Exploring mutations in a minibinder against L-fucose mutarotase

The surface this binder covers on bacterial L-fucose mutarotase consists of a short helix, the loops on either side of it and neighbouring strand residues. It offers nonpolar valine, proline and phenylalanine side chains, interspersed with threonines, acidic residues and accessible backbone. The binder is a helical miniprotein of 63 residues. All structures and binding outcomes described here are computed predictions, not measurements.

Target sequence: MLTTPITHPELLAALARCGHGTTILLADGNYPHLTGSAEGATRIALNVAPGLLTVDQILAPLAQTIPIEACAFMLTAEAGTAPAVVGYTEILPDVPFTGHERFAFYDLARSRDLGLVIATGDQRQYANLLLTVGVVVP

Starting binder sequence: QLTPAERAVLDELNRLERELEGRGERGKIASHIRIYRDALMDPNVPPADRAAAYERAQALLAQ

In silico complex, binder last:
Amino acid sequence: MLTTPITHPELLAALARCGHGTTILLADGNYPHLTGSAEGATRIALNVAPGLLTVDQILAPLAQTIPIEACAFMLTAEAGTAPAVVGYTEILPDVPFTGHERFAFYDLARSRDLGLVIATGDQRQYANLLLTVGVVVP
Amino acid sequence: QLTPAERAVLDELNRLERELEGRGERGKIASHIRIYRDALMDPNVPPADRAAAYERAQALLAQ
Repeated sequence: MLTTPITHPELLAALARCGHGTTILLADGNYPHLTGSAEGATRIALNVAPGLLTVDQILAPLAQTIPIEACAFMLTAEAGTAPAVVGYTEILPDVPFTGHERFAFYDLARSRDLGLVIATGDQRQYANLLLTVGVVVP
Repeated sequence: QLTPAERAVLDELNRLERELEGRGERGKIASHIRIYRDALMDPNVPPADRAAAYERAQALLAQ
């Protein structure tokens, strides 16, 4: 067994193809990731069961594996911040977060910059997160 | 219902946000202020998430 933060073989391969500016969608259980994201993105299903895996559970080892320079999150119908997002700022305390209305978030996820979609079993509403891959500086 | 400590943190977040806007700054700090303020002000936020927002807001203000 690998001892790295991520051991999933398809996820490792997909991350190895990501470069500066590639985006990665962590989709909650309600997100229409087939129609609400770019067709050409690699798709990995980690929605094992209700509540497994959560976005946090995937984000934590991702943050140890790739540079993340910015995050976009989905605003609630009331244009507020869903409580899940607070937890993401704890994992990424040095990264700016920008909220987007639901349909604007779909447009971001449909960009040709989208390299990877991870479907999660996160049951929380508005828990979706779009990551932008940053730069590794030697 | 906001506690006196939570109200004080919220007042300081609002003051810092206004200061940053006056400078034209739209970076990481401003984005996190909004997130923590929304969590503190929303009565429907679970207690654990509110507590985390409070702790994160205090850490932000201590910088």

The binder meets the target mainly through its second and third helices. Each variant introduces mutations into the current lead, meaning the best binder so far, and these are carried forward only if the variant improves on it.

The first variant combines p.Ser31Ala, p.Tyr36Gln and p.Asp38Thr in helix 2. The original residues hydrogen-bond to the target's Phe97 backbone, Thr89 and Thr81, respectively. In this variant, the binder's predicted hold is far weaker, and no reliable pose emerges. Disrupted hydrogen bonds are a plausible cause, though no single mutation can be blamed.

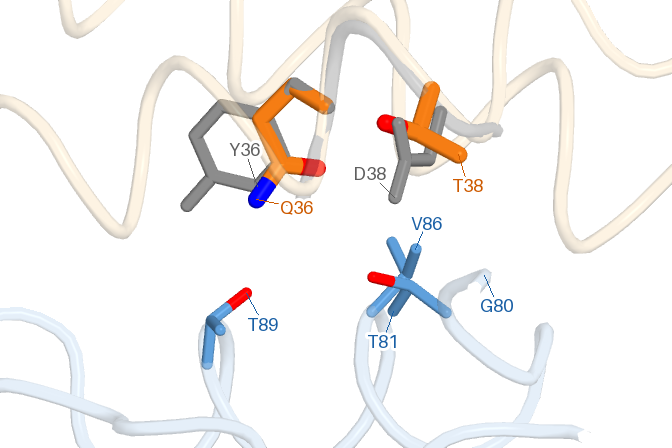
Mutations p.Asp38Thr and p.Tyr36Gln are laid onto the starting pose near target Thr81 and Thr89, with old side chains gray, new ones orange and target residues blue. In every panel, a dashed line is a polar contact in that particular model; the text counts only contacts that most of the models share.

In helix 3, p.Ala52His replaces an alanine that only grazes target Val86 and Glu90. Predicted affinity goes up, and this becomes the current lead. The histidine rests against Val86 and hydrogen-bonds to Glu90, while binder Arg56 also gains contact with Val86. The ring probably spans a gap that alanine leaves open.

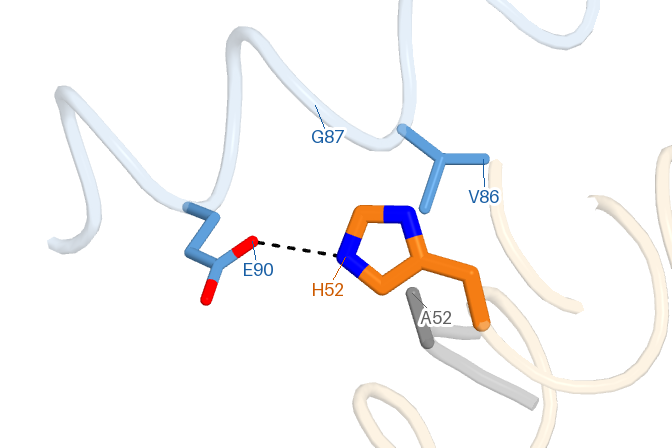
Mutation p.Ala52His is shown with target Val86, Gly87 and Glu90.

In helix 2, p.His32Asp replaces a histidine that lies against target Thr89 and Pro93 and hydrogen-bonds to the Val95 backbone. With this mutation, the binder is predicted to hold the target far less firmly. It adopts a different pose, with the aspartate forming a salt bridge to target Arg110 close to the like-charged Asp107. A short acidic side chain probably cannot replace the ring's packing and hydrogen bond.

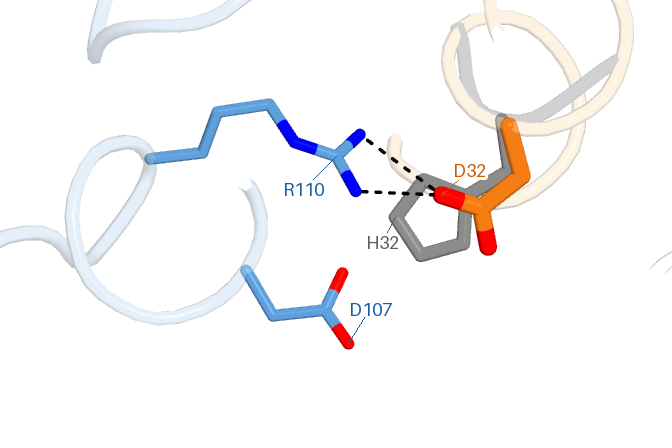
Mutation p.His32Asp is shown near target Asp107 and Arg110, with the earlier binder laid onto the variant's pose.

The mutation p.Ile35Glu changes a helix 2 residue nestled among target Phe73, Thr81, Val85, Val86, Thr89 and Phe97. The modelled hold is much weaker, and the binder cannot be placed with confidence. The likely reason is the cost of stripping water from a charged group to bury it in a largely nonpolar pocket.

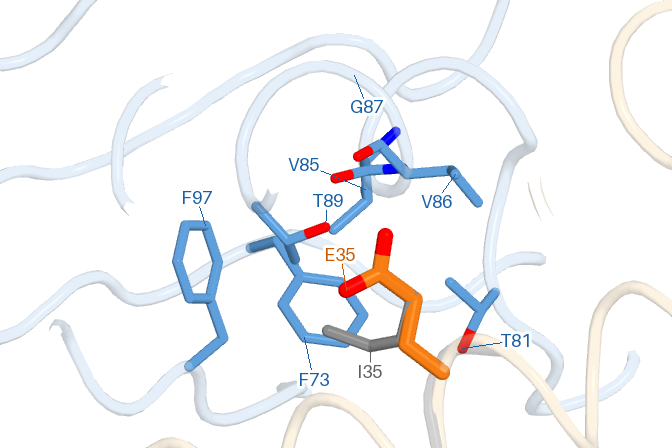
Mutation p.Ile35Glu is laid onto the lead's pose among target Phe73, Val85, Val86 and Phe97.

Next, p.His52Asn replaces the histidine that touches target Val86 and bonds to Glu90. Predicted affinity goes down. Asparagine keeps the hydrogen bond but loses the Val86 contact, suggesting that packing is an important part of what histidine contributes.

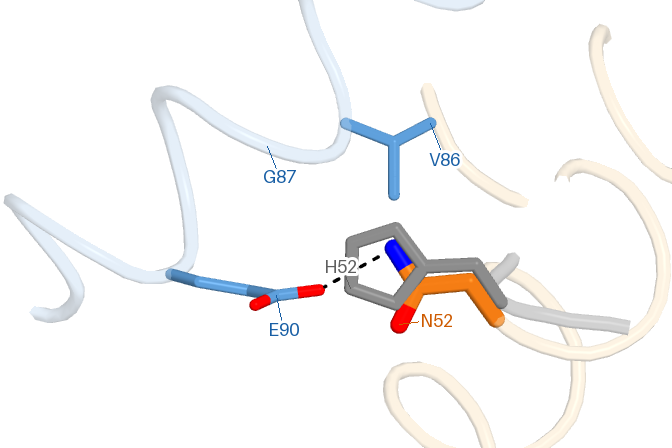
Mutation p.His52Asn appears beside target Val86 and Glu90.

Another variant joins p.Asp38Leu, p.Ala39Tyr and p.Arg56Tyr. The aspartate hydrogen-bonds to target Thr81, the alanine just reaches Val86, and the arginine lies against Val86 and Glu90. With these mutations, the binder is expected to hold far less firmly, and it has no dependable pose. A lost hydrogen bond or crowding by the tyrosines could be responsible.

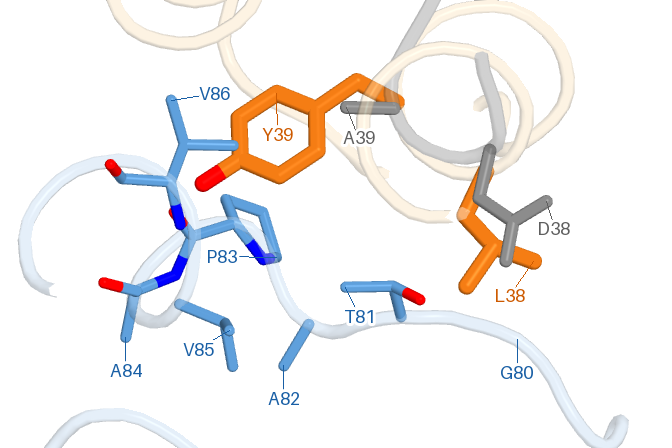
Mutations p.Ala39Tyr and p.Asp38Leu are laid onto the lead's pose near target Thr81, Pro83 and Val86.

On its own, p.Arg56Met replaces that helix 3 arginine beside target Val86 and Glu90. The predicted hold is stronger, and the mutation joins the current lead. Methionine touches the same residues. Arginine makes no salt bridge to Glu90 in the model, so a flexible, uncharged chain may supply the packing at lower cost.

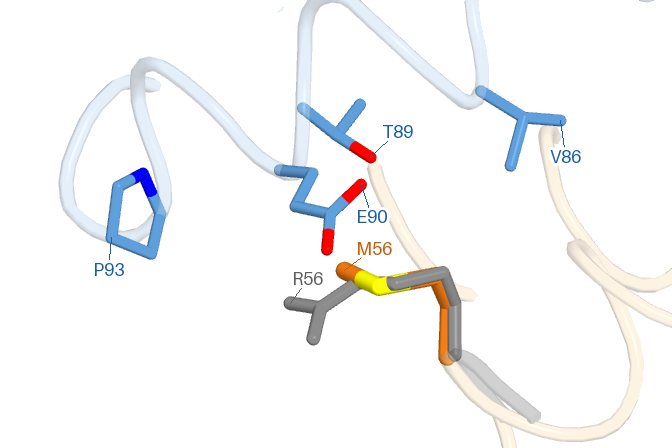
Mutation p.Arg56Met is shown with target Val86, Thr89 and Glu90.

The mutations p.Ile35Val, p.Asp49Trp, p.His52Ile and p.Ala53Val arrive together. The original residues contact, in order, the target's nonpolar pocket, Pro83, the Val86 and Glu90 pair, and Val86. Computed affinity falls sharply, with no trustworthy pose. An underfilled pocket, a lost hydrogen bond and added bulk on helix 3 are all possible contributors.

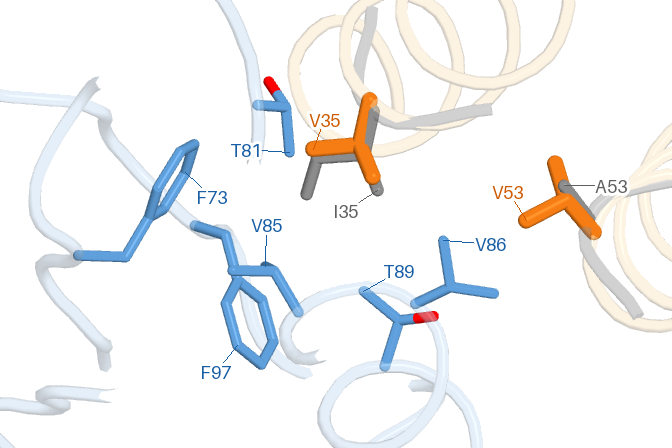
Mutations p.Ile35Val and p.Ala53Val are laid onto the lead's pose near target Phe73, Val86 and Phe97.

The next variant carries p.His32Ile, p.Ile35Asn and p.Met56Ile. These alter the residues that bond to the target's Val95 backbone, fill its pocket and cover its Val86 and Glu90. The binder is predicted to hold much less firmly, and its placement is uncertain. Isoleucine's side chain cannot hydrogen-bond and asparagine is a polar fit for the pocket, either of which might explain the loss.

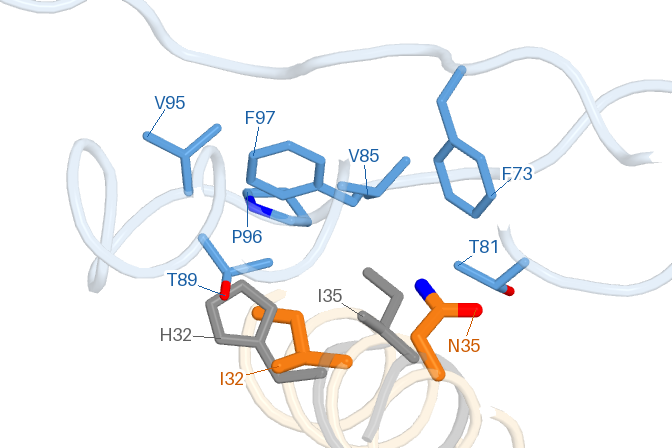
Mutations p.Ile35Asn and p.His32Ile are laid onto the lead's pose near target Thr89, Val95 and Phe97.

In helix 2, p.Ala39Val enlarges the alanine that skims target Val86. In this variant, the predicted hold is far stronger, making it the current lead. Valine fits against target Thr81, Pro83 and Val86. Its compact branch seems to fill a small hollow, for which the tyrosine tried earlier may be too large.

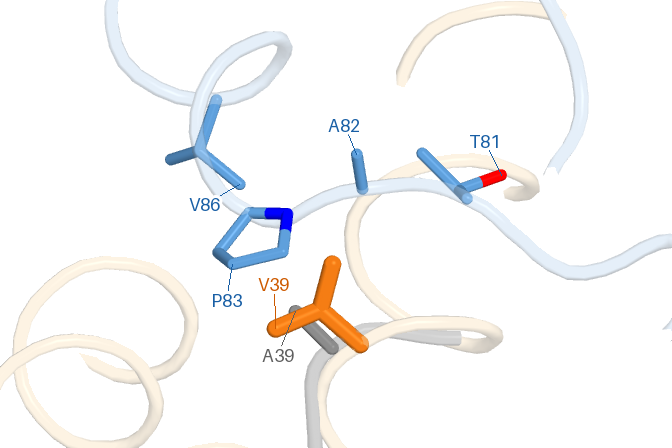
Mutation p.Ala39Val appears with target Thr81, Pro83 and Val86.

In helix 3, p.Asp49Leu replaces an aspartate resting on target Pro83. Predicted affinity drops. Leucine touches the same proline, so the contacts do not explain the difference.

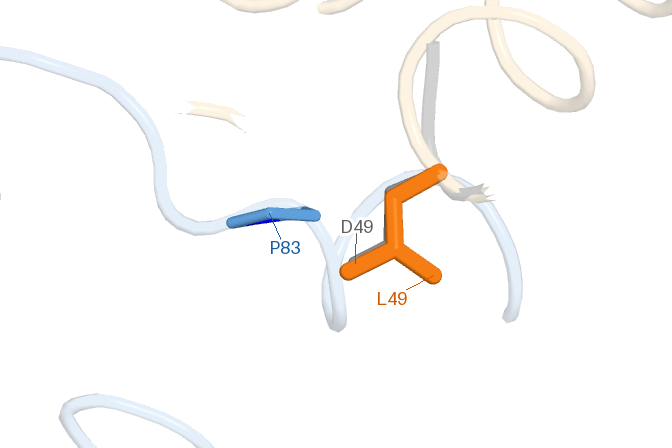
Mutation p.Asp49Leu is shown beside target Pro83.

Another variant combines p.Glu17Asn, p.His32Arg, p.Pro46Ser and p.His52Arg. Binder Glu17 and Pro46 make no lasting target contact, while the histidines bond to the target's Val95 backbone and Glu90, respectively. The binder is predicted to hold about as firmly, so the lead stands. Binder Arg32 keeps its packing and bonds to the target's Pro93 backbone instead, and binder Arg52 touches target Val86 while forming a salt bridge with Glu90. These look like roughly even exchanges.

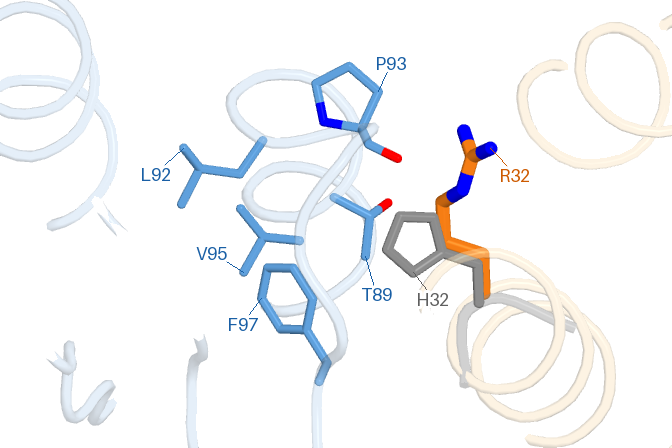
Mutation p.His32Arg appears with target Thr89, Pro93 and Val95.

At the binder's amino terminus, p.Gln1His changes a residue with no stable target contact. The modelled hold is essentially unchanged, and the mutation is not kept. The histidine also stays free of the target. Binder Val45 gains contact with target Pro83, without evident benefit.

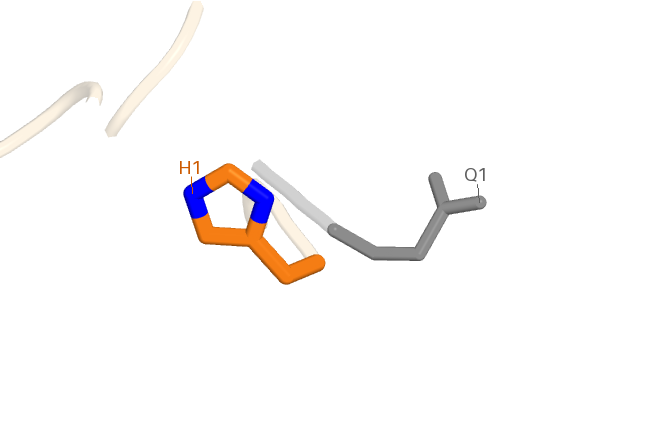
Mutation p.Gln1His is shown with no target residue close enough to draw.

Now p.His52Arg is tried alone, again replacing the ring that meets target Val86 and Glu90. Predicted affinity goes down. Arginine forms the salt bridge with Glu90, but this time lacks the Val86 contact. As with asparagine, a polar link alone appears not to make up for lost packing.

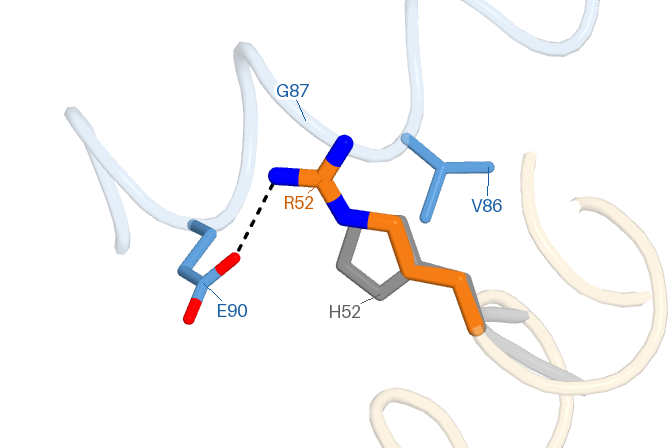
Mutation p.His52Arg is shown beside target Val86 and Glu90.

The next variant brings p.Glu17Asp, p.Lys28Pro, p.Asn44Lys and p.Val45Trp. Binder Lys28, in helix 2, lies along target Asp94, Val95 and Pro96 and forms a salt bridge with Asp94. Binder Val45, in a loop, brushes target Pro83, while binder Glu17 and Asn44 have no steady partner. With these mutations, the binder is predicted to hold more firmly, and all four enter the current lead.

The proline keeps the packing without the salt bridge, and the new lysine pairs with target Glu78. The tryptophan spreads over target Thr76, Ala82 and Pro83 and hydrogen-bonds to the Thr81 backbone, while the new aspartate remains out of contact. Broader coverage by the loop is a plausible explanation, but no mutation is tested separately.

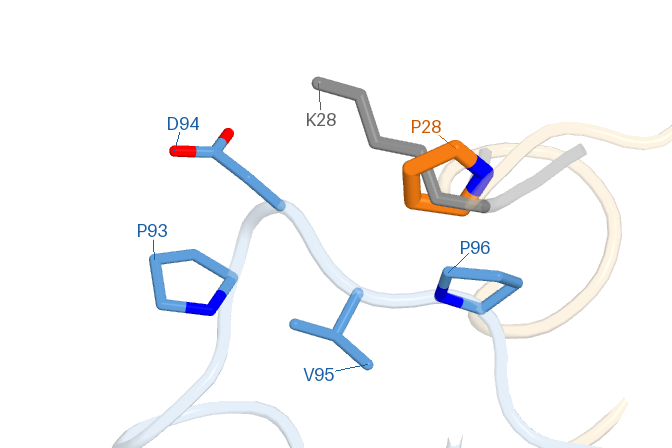
Mutation p.Lys28Pro appears with target Asp94, Val95 and Pro96.

The mutation p.Arg26Thr shortens a loop residue that scarcely reaches target Pro96. The predicted hold is about the same, and the lead is retained. Threonine's contact is equally marginal, which probably explains the indifference.

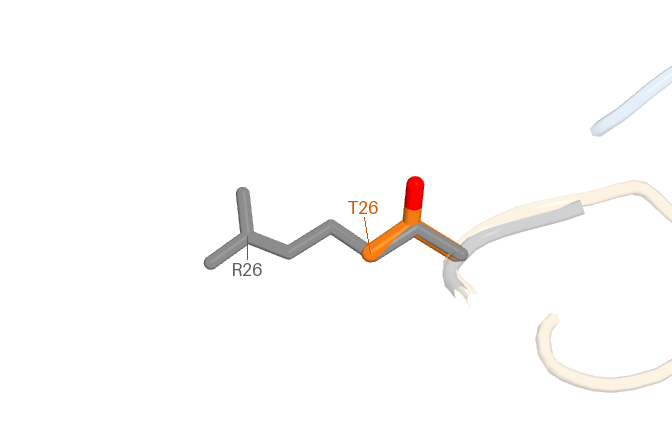
Mutation p.Arg26Thr is shown with no target residue in drawing range.

Next come p.Ser31Tyr, p.Ile35Leu and p.Asp49Leu. The serine sits against target Pro96 and Phe97, the isoleucine fills the pocket, and the aspartate touches target Pro83. Computed affinity drops steeply, leaving no convincing pose. Tyrosine may be too large for the serine's site, leucine may fit the pocket poorly, and p.Asp49Leu is already unfavorable alone in an earlier lead.

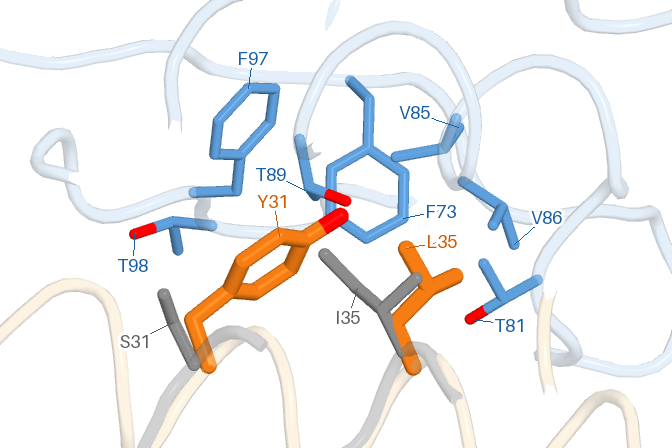
Mutations p.Ile35Leu and p.Ser31Tyr are laid onto the lead's pose near target Phe73, Val85 and Phe97.

A related variant combines p.Ser31Ala, p.His32Ile and p.Ile35Leu, changing the residues that bond to the target backbone at Phe97 and Val95 along with the pocket residue. The binder is predicted to hold far less firmly and cannot be reliably positioned. Losing the polar side chains may release it from the backbone, though leucine's share remains unknown.

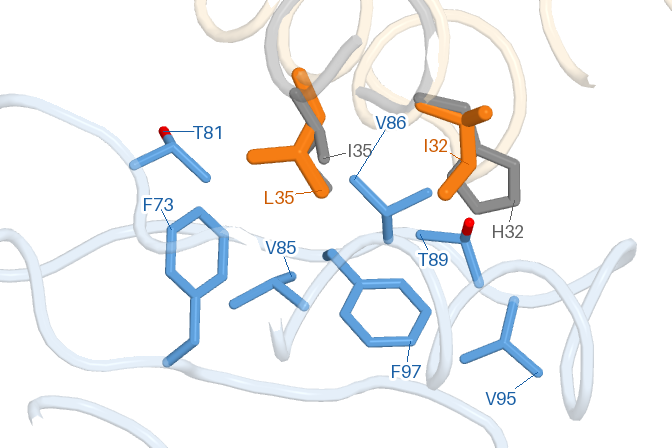
Mutations p.Ile35Leu and p.His32Ile are laid onto the lead's pose near target Thr89, Val95 and Phe97.

The mutations p.Glu6Gln and p.Leu20His in helix 1, with p.Met41Glu in helix 2, alter residues that have no persistent target contact. In this variant, the predicted hold is stronger, and all three are kept. The new residues make no steady contact either, so the interface offers no explanation.

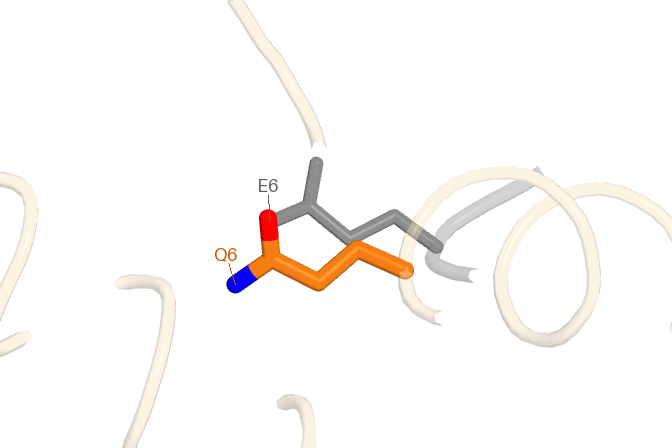
Mutation p.Glu6Gln is shown with no target residue near enough to include.

This variant is the best overall, with a confidently modelled interface and far better predicted binding than the start. It carries p.Glu6Gln, p.Glu17Asp, p.Leu20His, p.Lys28Pro, p.Ala39Val, p.Met41Glu, p.Asn44Lys, p.Val45Trp, p.Ala52His and p.Arg56Met.

Final binder sequence: QLTPAQRAVLDELNRLDREHEGRGERGPIASHIRIYRDVLEDPKWPPADRAHAYEMAQALLAQ

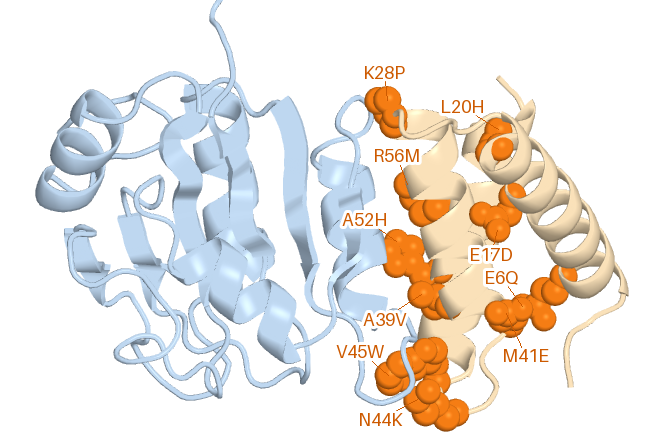
The final complex is shown with the target pale blue, the binder pale orange and side chains that differ from the start as orange spheres.

The predictions favor a closely fitted nonpolar core, with binder Ile35 in the pocket by target Phe73 and Phe97 and a compact valine at binder position 39 against target Pro83 and Val86. On helix 3, they favor methionine at 56 and histidine at 52, the latter both packing against target Val86 and bonding to Glu90. Around this core, the best design retains hydrogen bonds from binder Ser31, His32, Tyr36 and Asp38, and keeps aspartate at 49. Binder Pro28 and Trp45 cover the flanking target loops, though they are supported only as part of a group.

The predictions argue against acidic residues at binder positions 32 and 35, leucine at 49, and giving up packing at 52 for a polar link alone. Every variant that replaces binder Ser31, Ile35 or Asp38 fares far worse, mostly alongside other mutations, so the modelled evidence favors preserving these residues and filling the small gaps beside them.